User: The target is the protein component of ribonuclease P from Candidatus Firestonebacteria, possibly a single domain of it: MIDSLTSNEVKKLFEKGKRIRGRDISLIIGESGSGHFRFAVLPAKVKPAVKRNAVRRAVREAVRNLREELPKKKTAAIITSEKILKKSKEEILSIVKKMFTESGLL

The starting binder is a nanobody, numbered sequentially rather than by an antibody scheme: EVQLVESGGGLVQPGGSLRLSCAASGYTSEFVFMGWYRQAPGKGREFVAAITNDGDTFYADSVKGRFTISRDNSKNTVYLQMNSLRAEDTAVYYCAAESVDDDPKDYWGQGTQVTVSS

A model of the two together, with the target as the first chain:
């Protein structure tokens, strides 16, 4: 599992990404050529750097807890807002797991 | 209604430079990706560069070291500085953006012509 996207993966997300809207997070799902699950967390409508970093850390932690179950041939852009910070660590994991399951990543 | 409008294209000699701009209108939220594709005559559309709302940049191998993408998030505007231009960079350049108000969509501009010729 790698917390970054390559240029080719970004290209594929723009061209052929599967877009999935959720209440708390949204996903754009693409293909990985690296043999690892790769992802980026994109805080939407979050201006302060401290809050953007907090959003990234919270979602990264949830994704890290799922690492053994993640597909090695997929990428994801994970889009969320600072509202995710009002949730507990356990709630964030549940939200991410639910969305990954519904999108076919799990 | 979201509209992406490219500008800055033109005719330039090999080795020259151009700066493309793409301004978004009709959208009040932030794009999570903005970027550039190009299409040369008789070829398919080719990825050029992209930038995230956090400023992370991505480039096609063919343009690395010559092109620089940047953005002004306060204006939903993306730029492409193109240096050391070559004949093979001749193409129509399209701006693209990925919107997020919890419903990701892609948007495309109409394109601007870049011609690199002696």
């Amino acid at each position: 599992m790698i917390d970054s996207l390559t240029s080719n993966e970004v290209k594929k997300l723009f061209e052929k990404g599967k877009r999935i809207r959720g209440r708390d997070i949204s996903l754009i799902i693409g293909e990985s050529g690296s043999g690892h699950f790769r992802f980026a967390v994109l805080p939407a409508k979050v201006k302060p750097a401290v809050k953007r970093n907090a959003v990234r850390r919270a979602v990264r932690e949830a994704v890290r807890n799922l690492r053994e179950e993640l597909p090695k041939k997929k990428t994801a852009a994970i889009i969320t807002s600072e509202k995710i910070l009002k949730k507990s660590k356990e709630e964030i994991l549940s939200i991410v797991k639910k969305m990954f399951t519904e999108s076919g990543l799990l | 209604e979201v509209q992406l409008v490219e500008s800055g294209g033109g005719l330039v000699q090999p080795g020259g430079s151009l700066r493309l701009s793409c301004a978004a209108s009709g959208y009040t939220s932030e794009f999570v990706f903005m970027g550039w594709y190009r299409q040369a005559p008789g070829k398919g559309r080719e990825f050029v560069a992209a930038i995230t709302n956090d400023g992370d940049t991505f480039y096609a191998d063919s343009v690395k070291g010559r092109f620089t993408i940047s953005r002004d998030n306060s204006k939903n505007t993306v730029y492409l500085q193109m240096n050391s231009l070559r004949a093979e960079d001749t193409a129509v350049y399209y701006c693209a953006a990925e919107s997020v108000d919890d419903d990701p969509k892609d948007y495309w501009g109409q394109g601007t012509q870049v011609t690199v010729s002696s």

How does it sit on the target?

Reply: The model finds no reliable placement for it. All structures and binding effects here come from prediction, not from laboratory measurement. Each round mutates the best design so far, the parent, and is compared with it.

User: The first round is F33S/F58P, in the binder's CDR1 and CDR2. Neither phenylalanine has a known partner. What happens?

Reply: The variant is less likely to bind, by the model, and still has no settled pose. Losing aromatic surface may hurt, but the mutations cannot be judged separately. The parent stays.

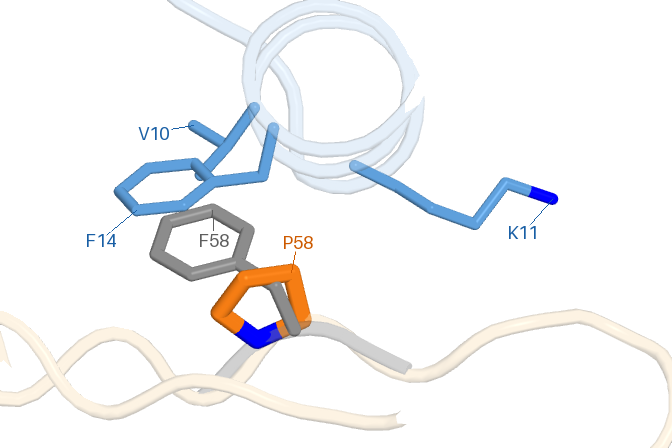
F58P near target V10, K11 and F14, with the old binder laid onto the new pose; close-ups show old side chains gray, new ones orange and target residues blue. Here and below, any dashes link polar atoms that lie close in one sampled model; only those that persist from model to model count as bonds in the text.

User: What about D106E in CDR3, where the aspartate has no defined contacts?

Reply: It is predicted to bind better and becomes the parent. A pose emerges, with binder E106 forming a salt bridge to target R19. The extra methylene plausibly brings the charge within reach.

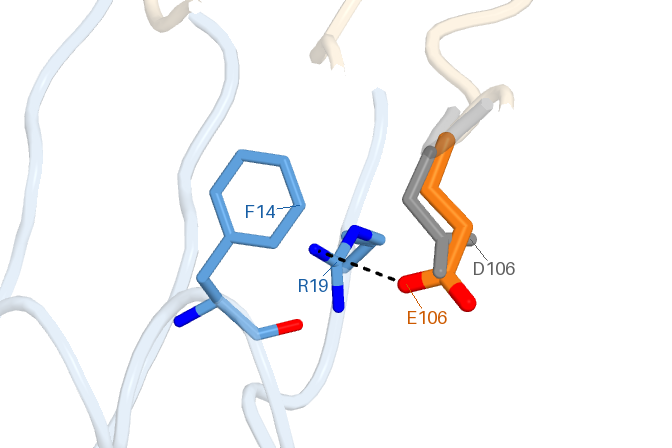
D106E with target F14 and R19.

User: In CDR2, binder T52 rests against target L42. What does T52L do?

Reply: Predicted binding is about the same, so T52 stays. Leucine also meets target L42. Binder D54 loses its salt bridges to target R52 and R56, while binder E30 and D103 gain bridges to target R52 and R21, so the changes may cancel.

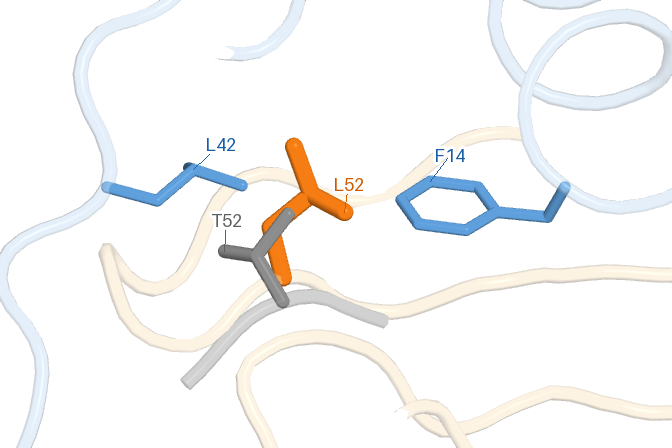
T52L with target F14 and L42.

User: The backbone of binder D102, in CDR3, hydrogen-bonds to target R21. How does D102Y fare?

Reply: The model sees little difference in binding, and the parent is unchanged. Tyrosine keeps the bond, which needs no particular side chain.

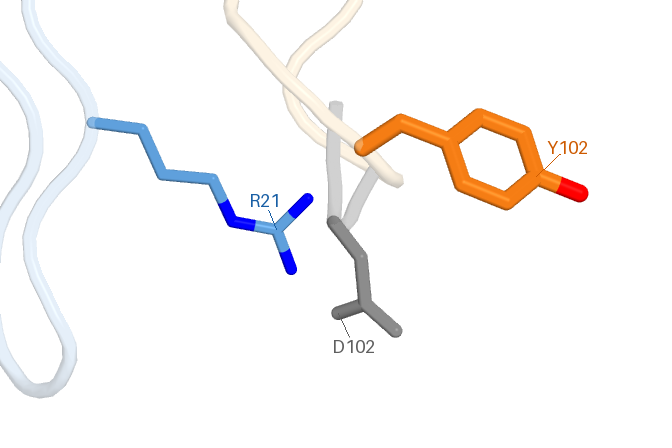
D102Y with target R21.

User: Binder D54 in CDR2 forms salt bridges with target R52 and R56. And D54P?

Reply: That is a poorer predicted binder, with no dependable pose, and it is dropped. Proline cannot pair with those helix arginines and may also distort the loop.

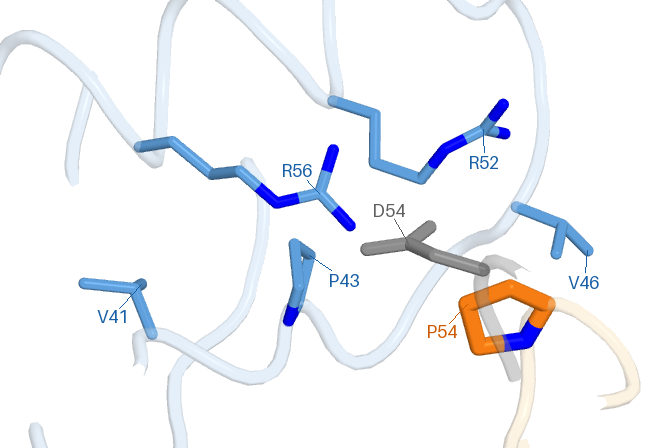
D54P with target V41, P43, V46, R52 and R56.

User: Binder K105 in CDR3 has no lasting contact with the target. What comes of K105S?

Reply: It is predicted to boost binding and is carried forward. Serine only grazes target R19, while binder framework residue Y37 gains a hydrogen bond to the backbone of target K11. Removing a positive charge near an arginine may be the benefit.

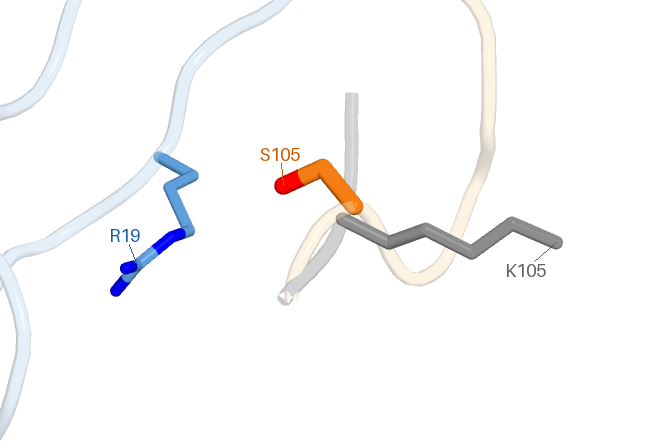
K105S with target R19.

User: Next is S29E/E106D. Binder S29 in CDR1 brushes target K45, while binder E106 lies against target F14 and R19, forming a salt bridge with the latter.

Reply: This is predicted to bind much worse, so it is discarded. Binder E29 gains a salt bridge to target K45, but D106 hardly reaches target R19, and binder E98 and W108 leave target F14. The shorter acid is the likelier culprit, since lengthening it helped earlier.

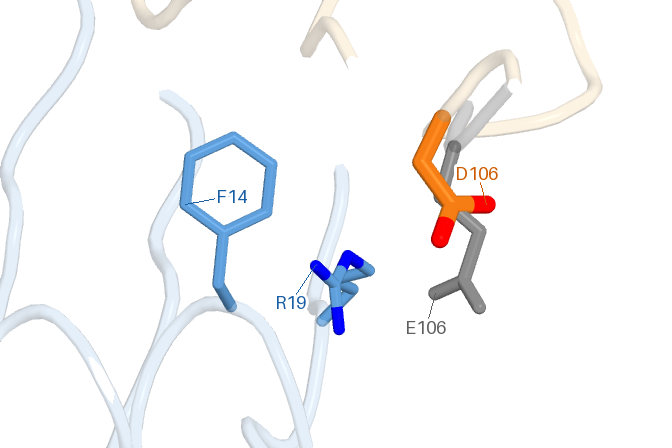
E106D with target F14 and R19.

User: How about S29A/S105E? These binder serines lightly touch target K45 and R19, respectively.

Reply: The pair is far less likely to bind, by the model, and the pose becomes uncertain. Both serines stay. An acid near an arginine is evidently no guarantee, though either mutation could be responsible.

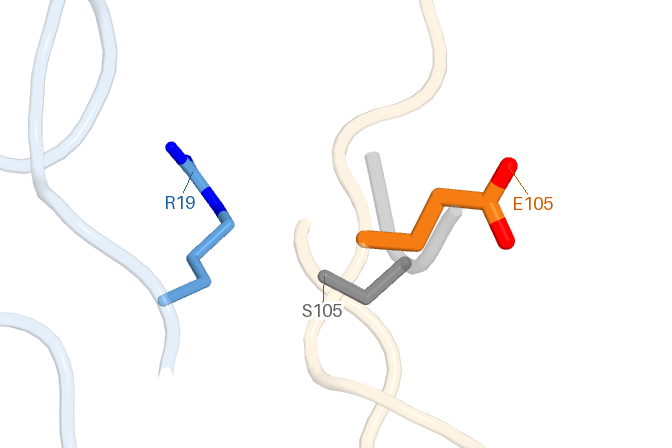
S105E with target R19.

User: Back at binder T52, which leans on target L42, what does T52V do?

Reply: It is a much poorer predicted binder and is not kept. Valine still meets target L42, but binder D54 loses its bridge to target R52, and binder E106 leaves target F14. Leucine also lacks the hydroxyl and was tolerated, so the size of this drop is unexplained.

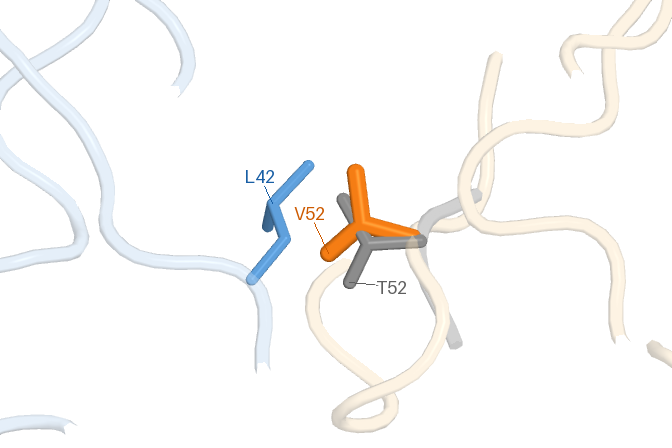
T52V with target L42.

User: Binder Y59 in CDR2 hydrogen-bonds to target S7 through its backbone. What about Y59M?

Reply: It is predicted to diminish binding, so tyrosine stays. The backbone bond survives, but binder E98 and E106 lose contact with target F14. The ring may help position the binder indirectly.

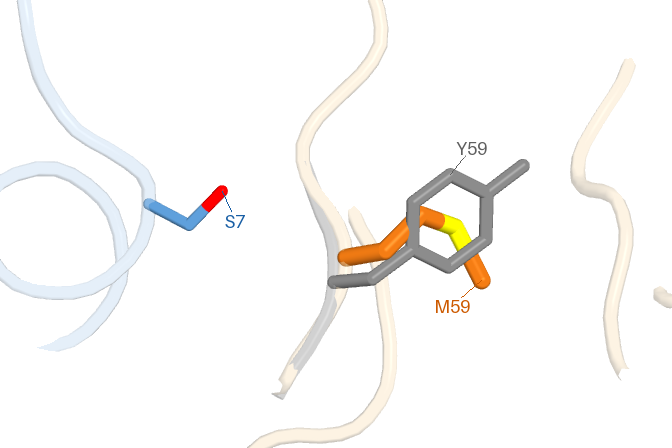
Y59M with target S7.

User: Now A97K/V100D, both in CDR3. Binder A97 skims target F14, while binder V100 touches target A44 and bonds through its backbone to target R21.

Reply: The variant is predicted to bind far worse, with no trustworthy placement, and the parent stands. Charges may be costly beside these nonpolar surfaces, but neither mutation is isolated.

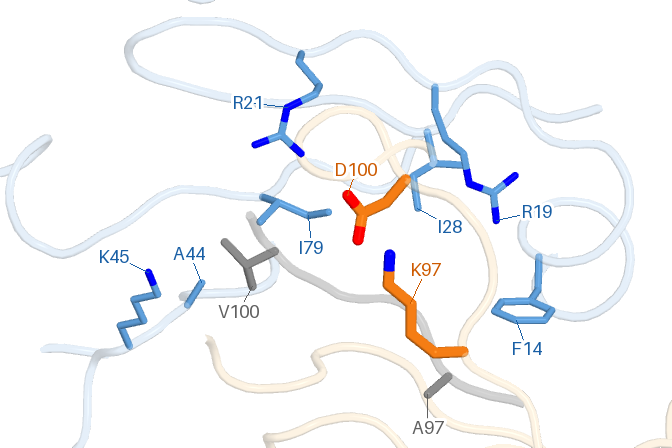
A97K/V100D laid onto the parent's pose, with target F14, R19, R21, I28, A44, K45 and I79.

User: What of D102T, where the binder's aspartate has that backbone bond to target R21?

Reply: It is less likely to bind, by the model, and is set aside. The bond persists, and binder V100 and P104 even gain contact with target I79 and R19, so the contacts do not explain the loss. Threonine's branching near the backbone might strain the loop in a way tyrosine does not.

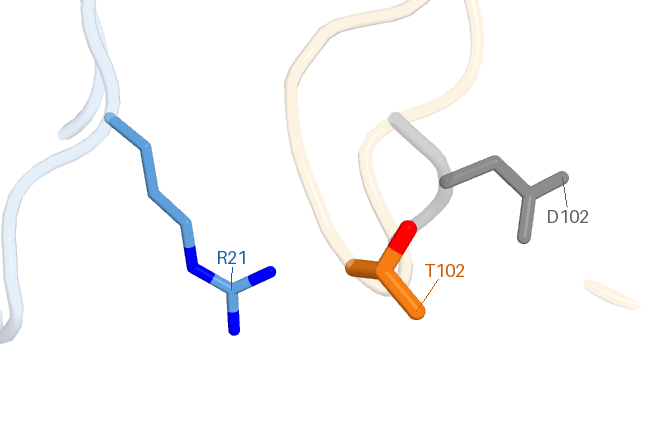
D102T with target R21.

User: And V100K/S105M? Binder V100 contacts target A44 and R21, and binder S105 just reaches target R19.

Reply: This is predicted to diminish binding sharply, so it goes no further. The pose shifts: binder K100 bonds to the backbone of target G22 and R23 and lies along target I25, I79 and T80, while binder M105 meets target R21. Binder E30 and T52 lose target K45 and L42. The new contacts seem to come at the expense of a better arrangement.

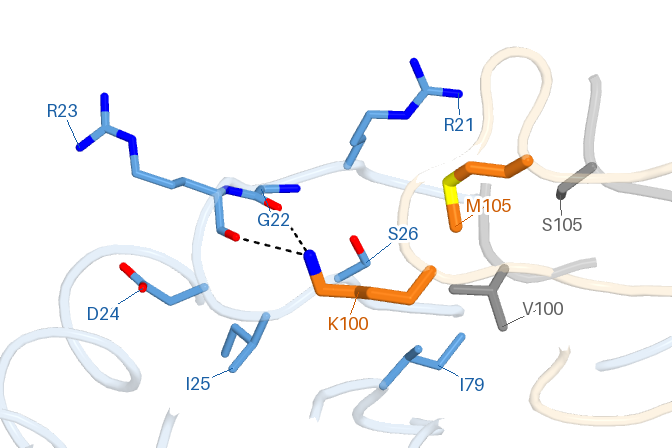
V100K/S105M with target R21, G22, R23, D24, I25, S26 and I79.

User: Consider F58Y/E98Y. Binder F58 covers target S7 and V10. Binder E98, in CDR3, sits against target F14 and I28 and forms a salt bridge with target R19.

Reply: This is a better predicted binder and becomes the parent. Binder Y58 extends its contact to target L5 and T6, and Y98 keeps target F14 and I28 without the salt bridge. Binder Y37 now hydrogen-bonds to target E15, and the backbone of binder V100 to target R19. Broader aromatic coverage may outweigh the lost charge pairing, though neither tyrosine can be credited alone.

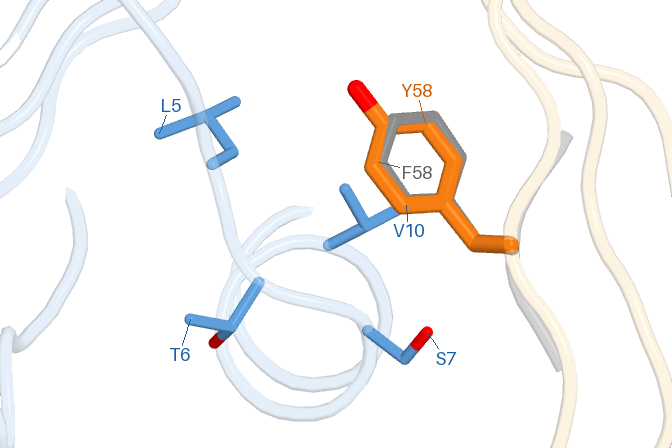
F58Y with target L5, T6, S7 and V10.

User: In CDR2, binder N53 hydrogen-bonds to the backbone of target P43, and its own backbone bonds to target R52. What does N53T do?

Reply: It is predicted to bind worse, so asparagine stays. The bond to target R52 remains, but the one to target P43 disappears, probably because threonine is too short to replace the amide.

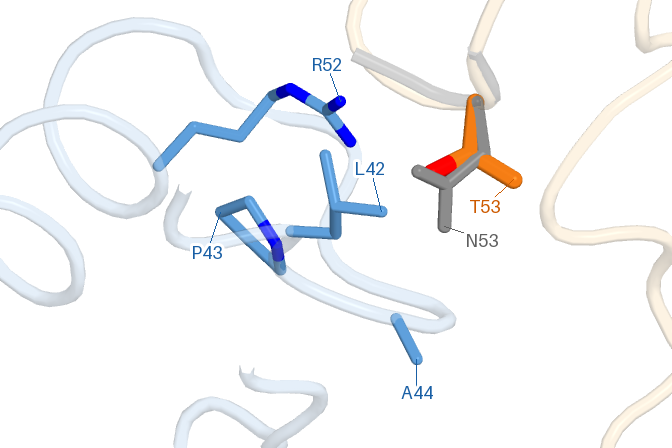
N53T with target L42, P43, A44 and R52.

User: What about D102G/P104K in CDR3? The backbone of binder D102 now bonds to target R19, and binder P104 has no consistent partner.

Reply: The pair is more likely to bind, by the model, and is kept. The backbones of binder G102, K104 and S99 all bond to target R19, although binder D103 loses its salt bridge there. Adding glycine and removing proline may let the loop wrap around the arginine, but their contributions cannot be separated.

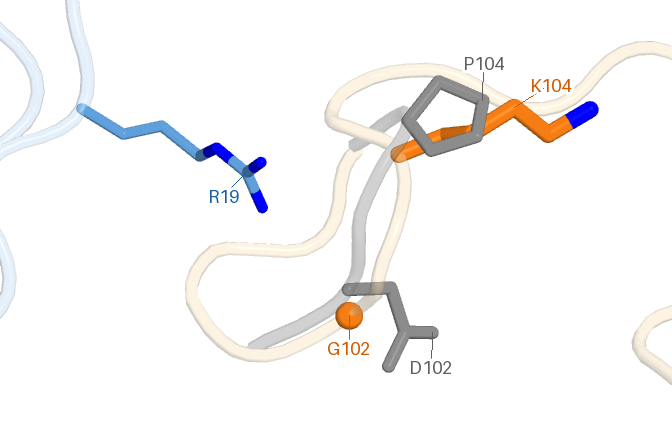
D102G/P104K with target R19.

User: Which design comes out best overall?

Reply: The one carrying F58Y/E98Y/D102G/P104K/K105S/D106E: EVQLVESGGGLVQPGGSLRLSCAASGYTSEFVFMGWYRQAPGKGREFVAAITNDGDTYYADSVKGRFTISRDNSKNTVYLQMNSLRAEDTAVYYCAAYSVDGDKSEYWGQGTQVTVSS

It is predicted to bind far better than the starting design, and the model is confident of its interface.

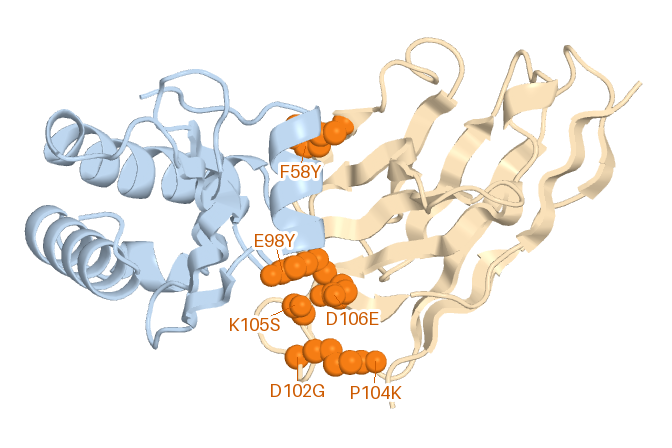
The whole final complex, with the target pale blue, the binder pale orange and side chains that differ from the start as orange spheres.

User: So what does this target want from a binder?

Reply: The predictions favor broad, largely aromatic coverage of the helix around target V10 and F14. Binder F33, Y37, A96, Y98, E106 and W108 surround target F14, while binder F47 meets target K11 and binder Y58 spans target L5 to S7 and V10.

Target R19 is held mainly by the CDR3 backbone, at binder S99, V100, G102 and K104. The predictions favor a seemingly pliable loop there, with a small neutral residue at 105 and glutamate over aspartate at 106. In CDR2 they favor the amide of N53 for target P43, the acid of D54 for target R52 and R56, and keeping Y59.

They disfavor proline at binder position 54, valine at 52, and threonine at 53 or 102. Charges at binder positions 97 and 100 also look risky, though they appear only in paired mutations. Even on this positively charged target, an added salt bridge does not ensure better predicted binding, especially when contacts around target F14 and R19 are lost.